The target is a plasmid stabilization protein from Agrococcus.

Target sequence: MTLSDWSEHPAARAELLAAADRLPIDVASMLIDAAERAVEDVLAHPDAWPALSTAETNATIRRRTIRPFRMGVVYVVADQRVRVLAYAHERREPGYWASRIEDST

Starting minibinder: MNRRALRRLARKAKKQPKGFSNGQLLQILYVIKNPRATEEDRKKAKKKYEKLDEELQKEVDEFLKEN

The predicted pose of the binder on its target:
Amino acid sequence: MTLSDWSEHPAARAELLAAADRLPIDVASMLIDAAERAVEDVLAHPDAWPALSTAETNATIRRRTIRPFRMGVVYVVADQRVRVLAYAHERREPGYWASRIEDST
Amino acid sequence: MNRRALRRLARKAKKQPKGFSNGQLLQILYVIKNPRATEEDRKKAKKKYEKLDEELQKEVDEFLKEN
């Protein structure tokens, strides 16, 4: 199944831009490109990426890596839409994005 | 993306009186290049673009033409 409809939680966008602010501009541009490619991978194959363990809801939360950076796209699929919840660095506490699942604004 | 042109643009954006960070500049450039950008995203990017001085706006415009 290939999807094209997607949204990005405002906190996720803030995380990506904050990571970019800590990098030289050409490396920051590579991070943004890599995150975009990871989202494209998710849209092309929404169910192909590893599911995360969570007690939050019946929704399956998945993570697609952002290579070569130590970050991942954390997302759910709902109503044939991909909702990006986080661009999570691997050192962040697992599940910190959980409140974003029900946050529609 | 032309890395030399990007680095030059970033240096100039940081030097203007209101100073733009790498992330702020990339938010402008990313939204303009992204075919999936929402109307809200475009509005936010336009507001940031308008905070650049006119010389830098022209350089951003030229950079985007080379994509």

All structures and binding changes here come from a computational model, and none is measured.

The first mutant, G23I+Y30F, shows essentially no change in predicted affinity compared with the starting design. Ile23 trades glycine's backbone hydrogen bond to target Asp21 for packing against the target's Leu17, Ala20 and Asp21. Phe30 stays on target Ile32 but leaves Glu36 for Ser29 and Asp33. The binder's Ser21 and Asn22 also lose their hydrogen bonds to the target, so new packing may be offsetting lost polar contacts. The start remains the working design.

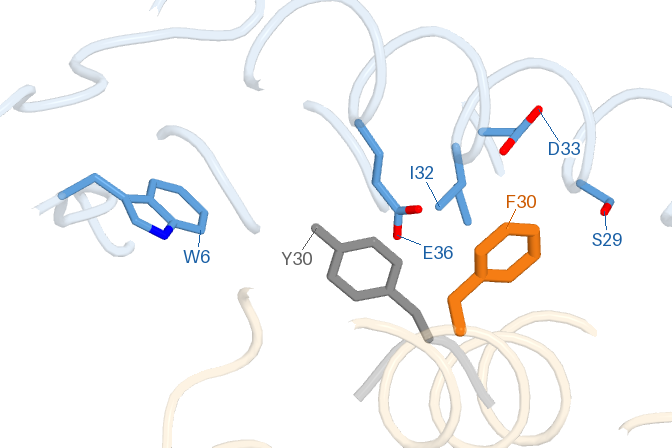
Y30F near target Ser29, Ile32, Asp33 and Glu36, with the old side chain gray, the new one orange and the target's residues blue. Throughout, dashed lines are the polar contacts of just the one model drawn; a bond that most other predictions lack is treated as absent in the text.

The predicted outcome for R7L, against the working design, is a loss. Arg7, in the binder's first helix, lies against target Ile25 and forms a salt bridge with Asp26. The mutant has no reliable modelled pose, but leucine cannot supply that charge pairing, which is the likely cost.

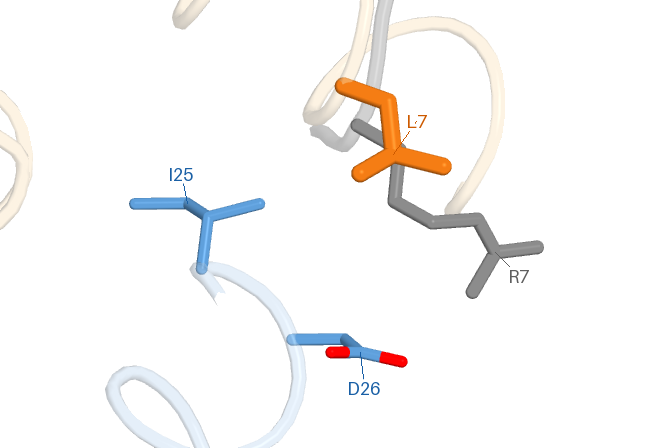
R7L beside target Ile25 and Asp26.

Built into the working design, S21I+V31N leaves predicted binding about the same. Binder loop position 21 exchanges a hydrogen bond with target Asp21 for packing on the same residue, apparently an even trade. Position 31 only grazes target Arg13, as either valine or asparagine. Neither swap is kept.

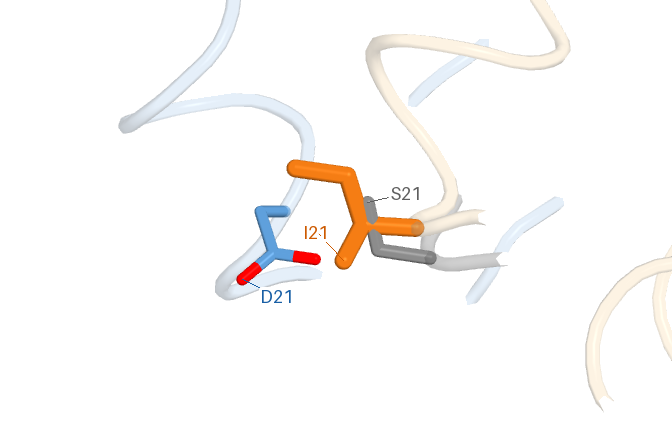
S21I next to target Asp21.

Compared with the working design, N22A+R36E shows a large loss of predicted affinity. Binder Asn22 hydrogen bonds to the backbone of target Leu23 and touches Ile25, while binder Arg36 rests on target Trp6 and Leu43 and pairs with Glu40. Alanine cannot make that side-chain bond, and glutamate would face a like charge. Either could be responsible, and the mutant cannot be placed with confidence.

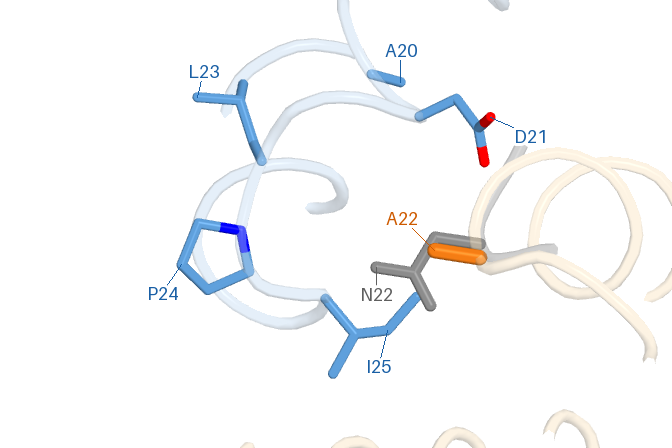
N22A alongside the target stretch that includes Asp21, Leu23 and Ile25.

For L6M+N22D, the computed result is a loss. The binder's Leu6 and Asn22 both contact target Ile25. No dependable pose emerges, but methionine is more flexible than leucine, and aspartate lacks the amide that lets asparagine donate a hydrogen bond to a backbone carbonyl.

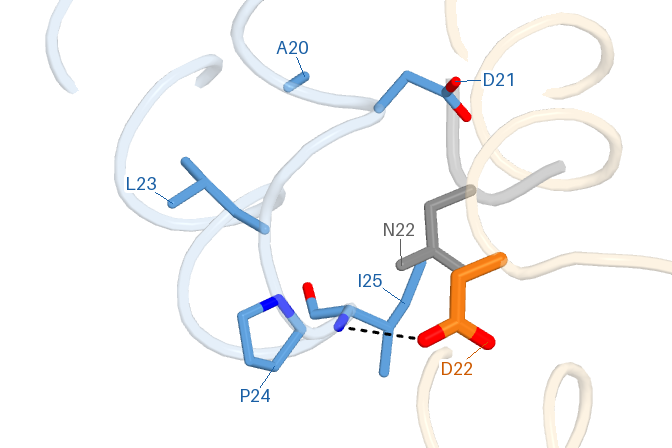
N22D near target Asp21, Leu23, Pro24 and Ile25.

Introducing L6D+L26M loosens predicted binding. Leu26, in the binder's second helix, sits against target Ile25, Ala28 and Ser29. Methionine may fit there less well, or the charge on binder Asp6 may be unwelcome beside the nonpolar target Ile25. The new contacts are too uncertain to say which.

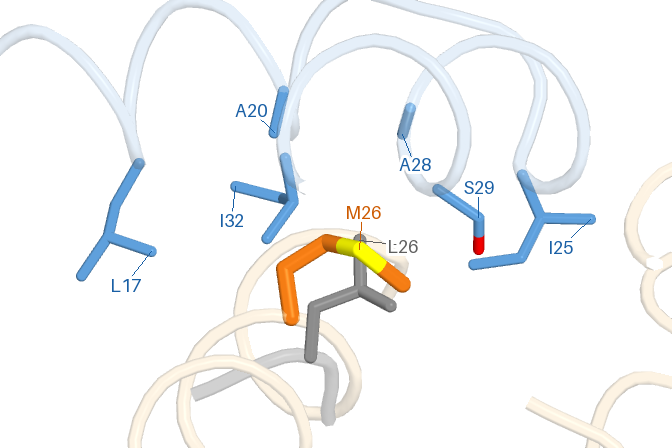
L26M among target Ile25, Ala28, Ser29 and Ile32.

The binder carrying N22D+P35G has lower predicted affinity than the working design, and no well-defined pose. Binder Pro35 makes no consistent target contact, though glycine could make its loop floppier. N22D again falls under suspicion for disturbing the bond to target Leu23, but it is not tested alone.

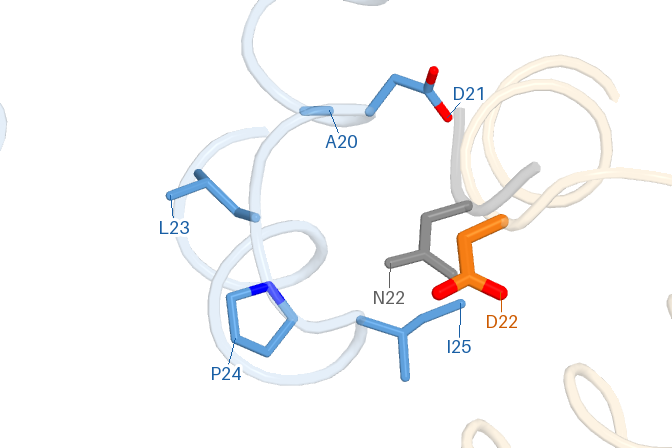
N22D with target Ala20, Asp21, Leu23 and Ile25 around it.

With G23F+L26W, the predicted outcome is a large loss. Binder Gly23 comes close enough to target Asp21 for a backbone hydrogen bond, and binder Leu26 already meets the target helix at Ala28. Big aromatic rings a turn apart plausibly hold the helices away from each other, although there is no trustworthy pose to confirm it.

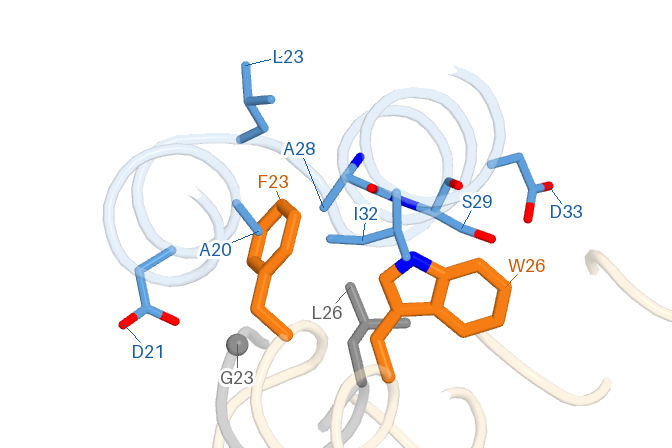
G23F+L26W laid onto the working design's pose, near target Ala20, Asp21, Ala28 and Ile32.

On its own, L26E sharply weakens predicted binding. The mutant's placement is unresolved, but the swap would put a carboxylate where leucine covers target Ile25 and Ala28. Stripping water from a charge without giving it a partner is expensive, which suggests this position needs to be nonpolar.

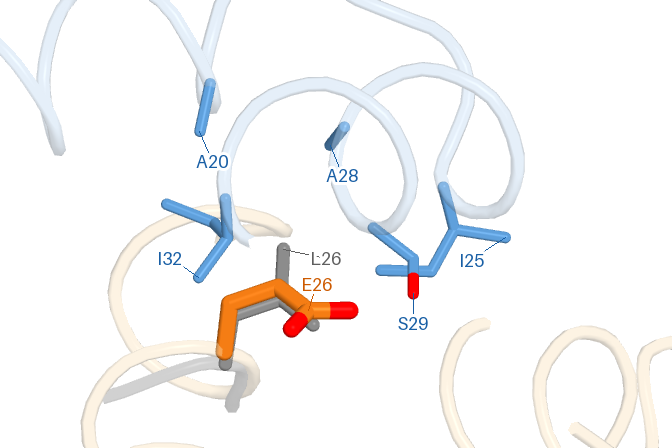
L26E facing target Ala20, Ile25, Ala28, Ser29 and Ile32.

Relative to the working design, R3K+Q27H shows a gain in predicted affinity. Binder position 3 goes from brushing target Met30 to brushing Asp26, and His27 lies on target Leu17 just as glutamine does. Elsewhere, binder Leu26 reaches target Ile32, while Tyr30 loses contact with target Glu36, and Arg36 with target Trp6 and Leu43. These shifts do not clearly explain the gain, and neither swap can be credited alone. Both enter the working design.

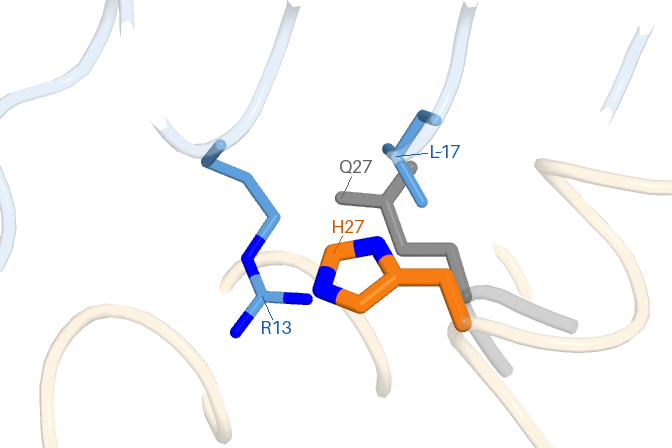
Q27H beside target Arg13 and Leu17.

The computed result for L6I+R7Y, against this updated design, is a large loss. Tyrosine gives up the salt bridge from binder Arg7 to target Asp26, and the beta-branched Ile6 may sit differently on target Ile25. The model settles on no pose, but the result agrees with R7L in suggesting that the charge matters.

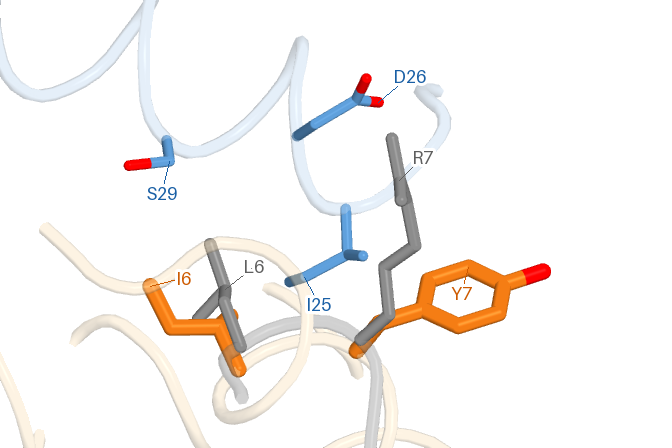
L6I+R7Y opposite target Ile25, Asp26 and Ser29.

Engineered into the working design, D41N greatly tightens predicted binding. Asp41, in the binder's third helix, has a salt bridge with target Arg13 but also sits close to the negative Glu8. Asn41 gives up the bridge and hydrogen bonds to target Glu8 instead. Turning a repulsion into a hydrogen bond, with almost no change in size, seems worth more than the ion pair. The swap is carried forward.

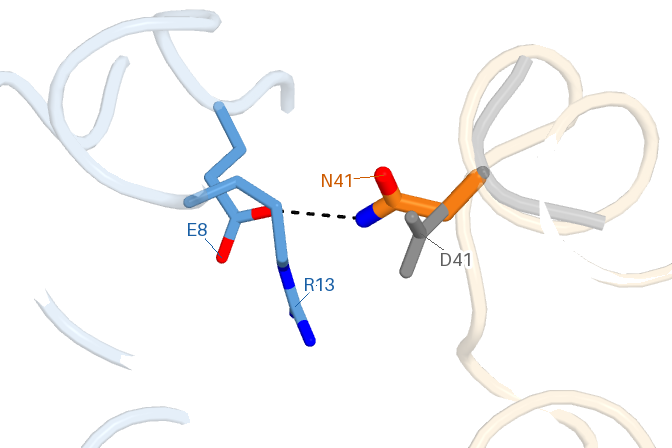
D41N with target Glu8 and Arg13.

The mutant L29I+D53S shows higher predicted affinity than the working design. Neither binder position holds a steady contact with the target, before or after. Binder Tyr30 gains packing against target Ser29, so a small adjustment of the helix is possible, but the contacts offer no direct explanation. Both swaps join the working design.

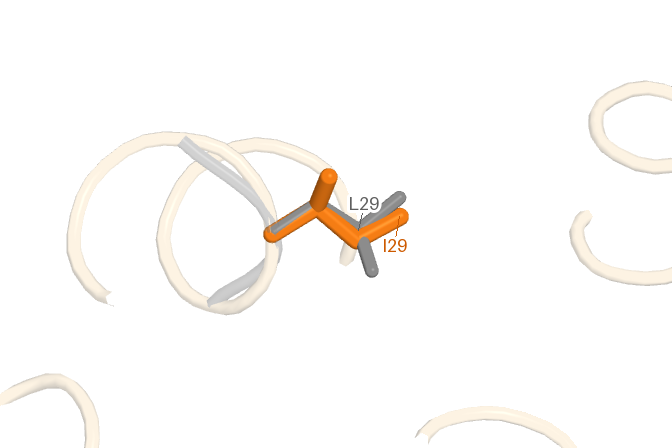
L29I in the binder, with no target residue close enough to draw.

For G23N+Y30E, the predicted outcome is a large loss, with no convincing pose. Binder Tyr30 now hydrogen bonds to both the side chain and backbone of target Ser29 and spreads across Ile32, Asp33 and Glu36. Glutamate would remove the ring and bring negative charge to an acidic surface. Asn23 may also crowd the approach to target Asp21.

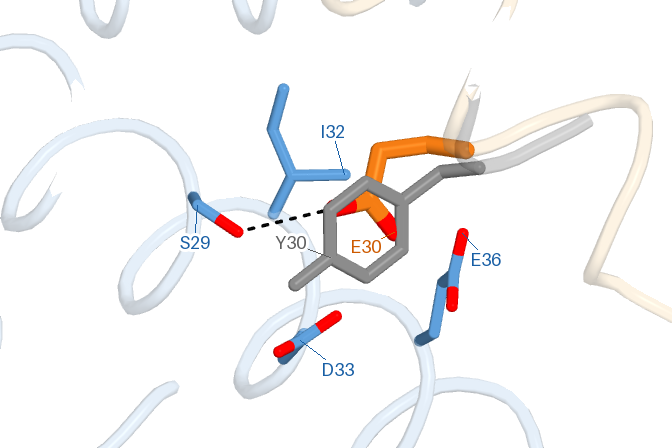
Y30E facing target Ser29, Ile32, Asp33 and Glu36.

Adding G23V+R36W to the working design greatly loosens modelled binding and leaves the pose undetermined. Binder Arg36 has a backbone hydrogen bond with target Trp6 and a salt bridge with Glu40, and tryptophan cannot replace that charge. Valine also adds bulk near target Asp21, so either swap could contribute.

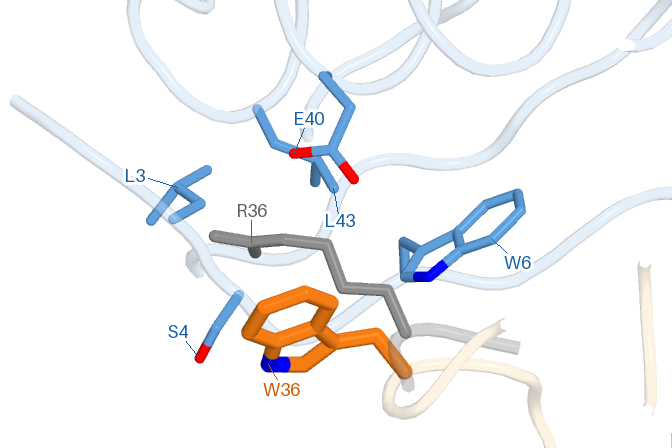
R36W laid onto the working design's pose, near target Leu3, Trp6, Glu40 and Leu43.

Compared with the working design, G23A alone shows a loss of predicted affinity. Ala23 keeps the backbone bond to target Asp21 and adds contact with Leu17 and Asp21, but binder Asn22 loses its bond to the backbone of target Leu23. Even a methyl group may nudge the neighbouring residue out of place. The same bond disappears in G23I+Y30F with no net penalty, perhaps because that mutant's other new packing compensates.

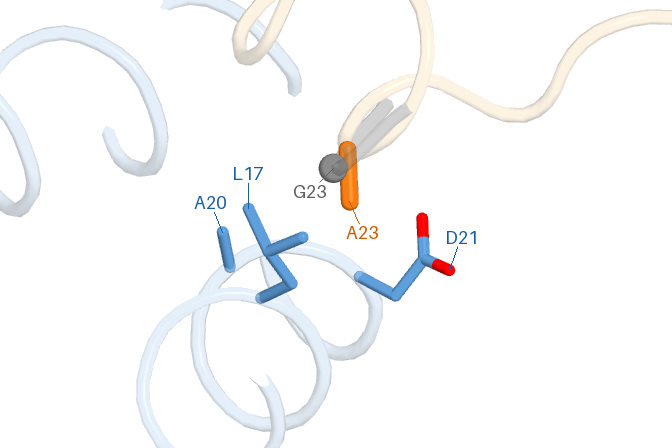
G23A next to target Leu17, Ala20 and Asp21.

The computed outcome for A10F is a large loss. Phe10 touches target Ile25 as alanine does, but binder Arg7 no longer packs there. Binder Tyr30 gains a hydrogen bond to target Asp33. The ring may be crowding the arginine aside, though the contact changes look modest for so big a drop.

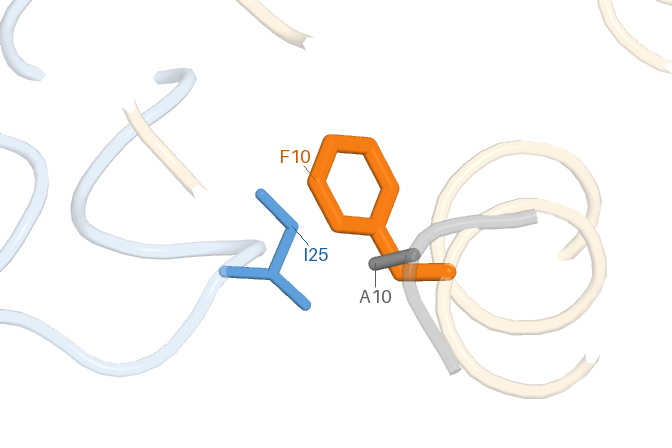
A10F beside target Ile25.

Placed in the working design, Y30Q weakens predicted binding. Gln30 hydrogen bonds to target Ser29 and Asp33 and still touches Ile32, but lacks tyrosine's packing on Ser29, Asp33 and Glu36 and its bond to the Ser29 backbone. Broad coverage by a ring appears to matter more here than polar contacts, which also fits the tolerance of phenylalanine in G23I+Y30F.

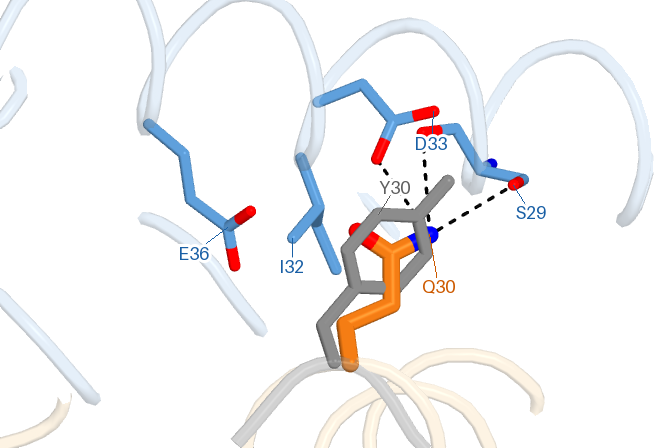
Y30Q among target Ser29, Ile32, Asp33 and Glu36.

The binder carrying R7I+L26F shows far lower predicted affinity than the working design. Isoleucine cannot keep the salt bridge to target Asp26, and phenylalanine may be too bulky for leucine's place among target Ile25, Ala28, Ser29 and Ile32. The pose is uncertain, and the two effects cannot be separated.

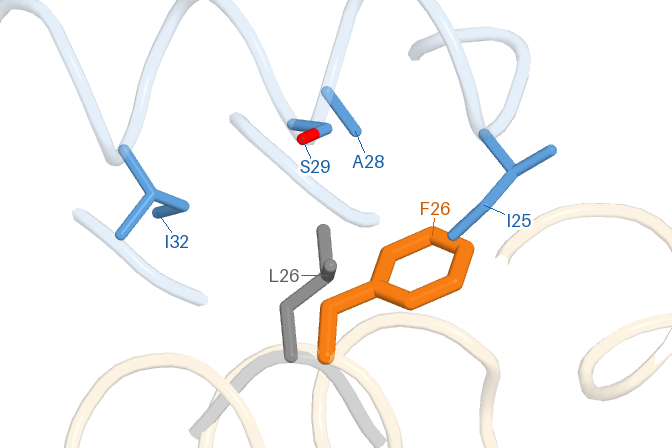
L26F laid onto the working design's pose, with target Ile25, Ala28, Ser29 and Ile32.

The best design overall is R3K+Q27H+L29I+D41N+D53S, which has a confidently modelled interface and is predicted to bind far better than the start.

Final sequence: MNKRALRRLARKAKKQPKGFSNGQLLHIIYVIKNPRATEENRKKAKKKYEKLSEELQKEVDEFLKEN

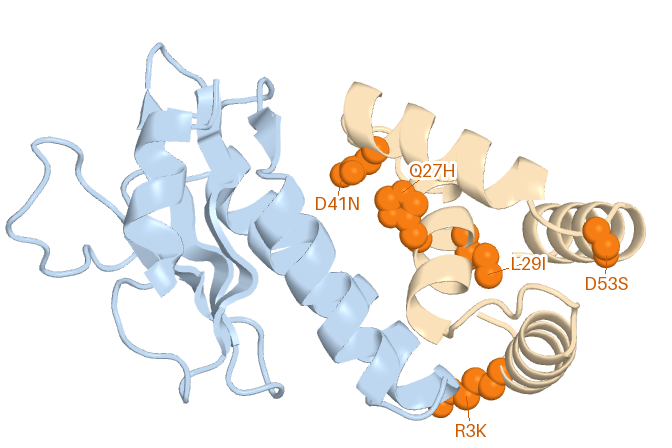
The final complex, with the target pale blue, the binder pale orange and the side chains that differ from the start as orange spheres.

The predictions favor a binder that surrounds target Ile25 with small or medium nonpolar side chains: Leu6, Ala10 and Leu26, the last also reaching target Ala28 and Ile32. Nearby, they favor glycine at binder position 23 against target Asp21, with Asn22 bonded to the backbone of target Leu23. An aromatic ring suits binder position 30, where it covers the target helix from Ser29 to Glu36. Binder His27 lies on target Arg13 and Leu17, though it, like Lys3, Ile29 and Ser53 in the binder, is supported only as part of a pair.

Around that core, the target's acidic residues appear to want positive or neutral polar partners: arginine at binder position 7 for Asp26, arginine at 36 for Glu40 and, most clearly, asparagine at 41 for Glu8. The predictions argue against removing those arginines, putting a large ring at position 10 or probably 26, and burying a charge at 26. They also disfavor a binder carboxylate beside one of the target's, even where it makes a salt bridge of its own.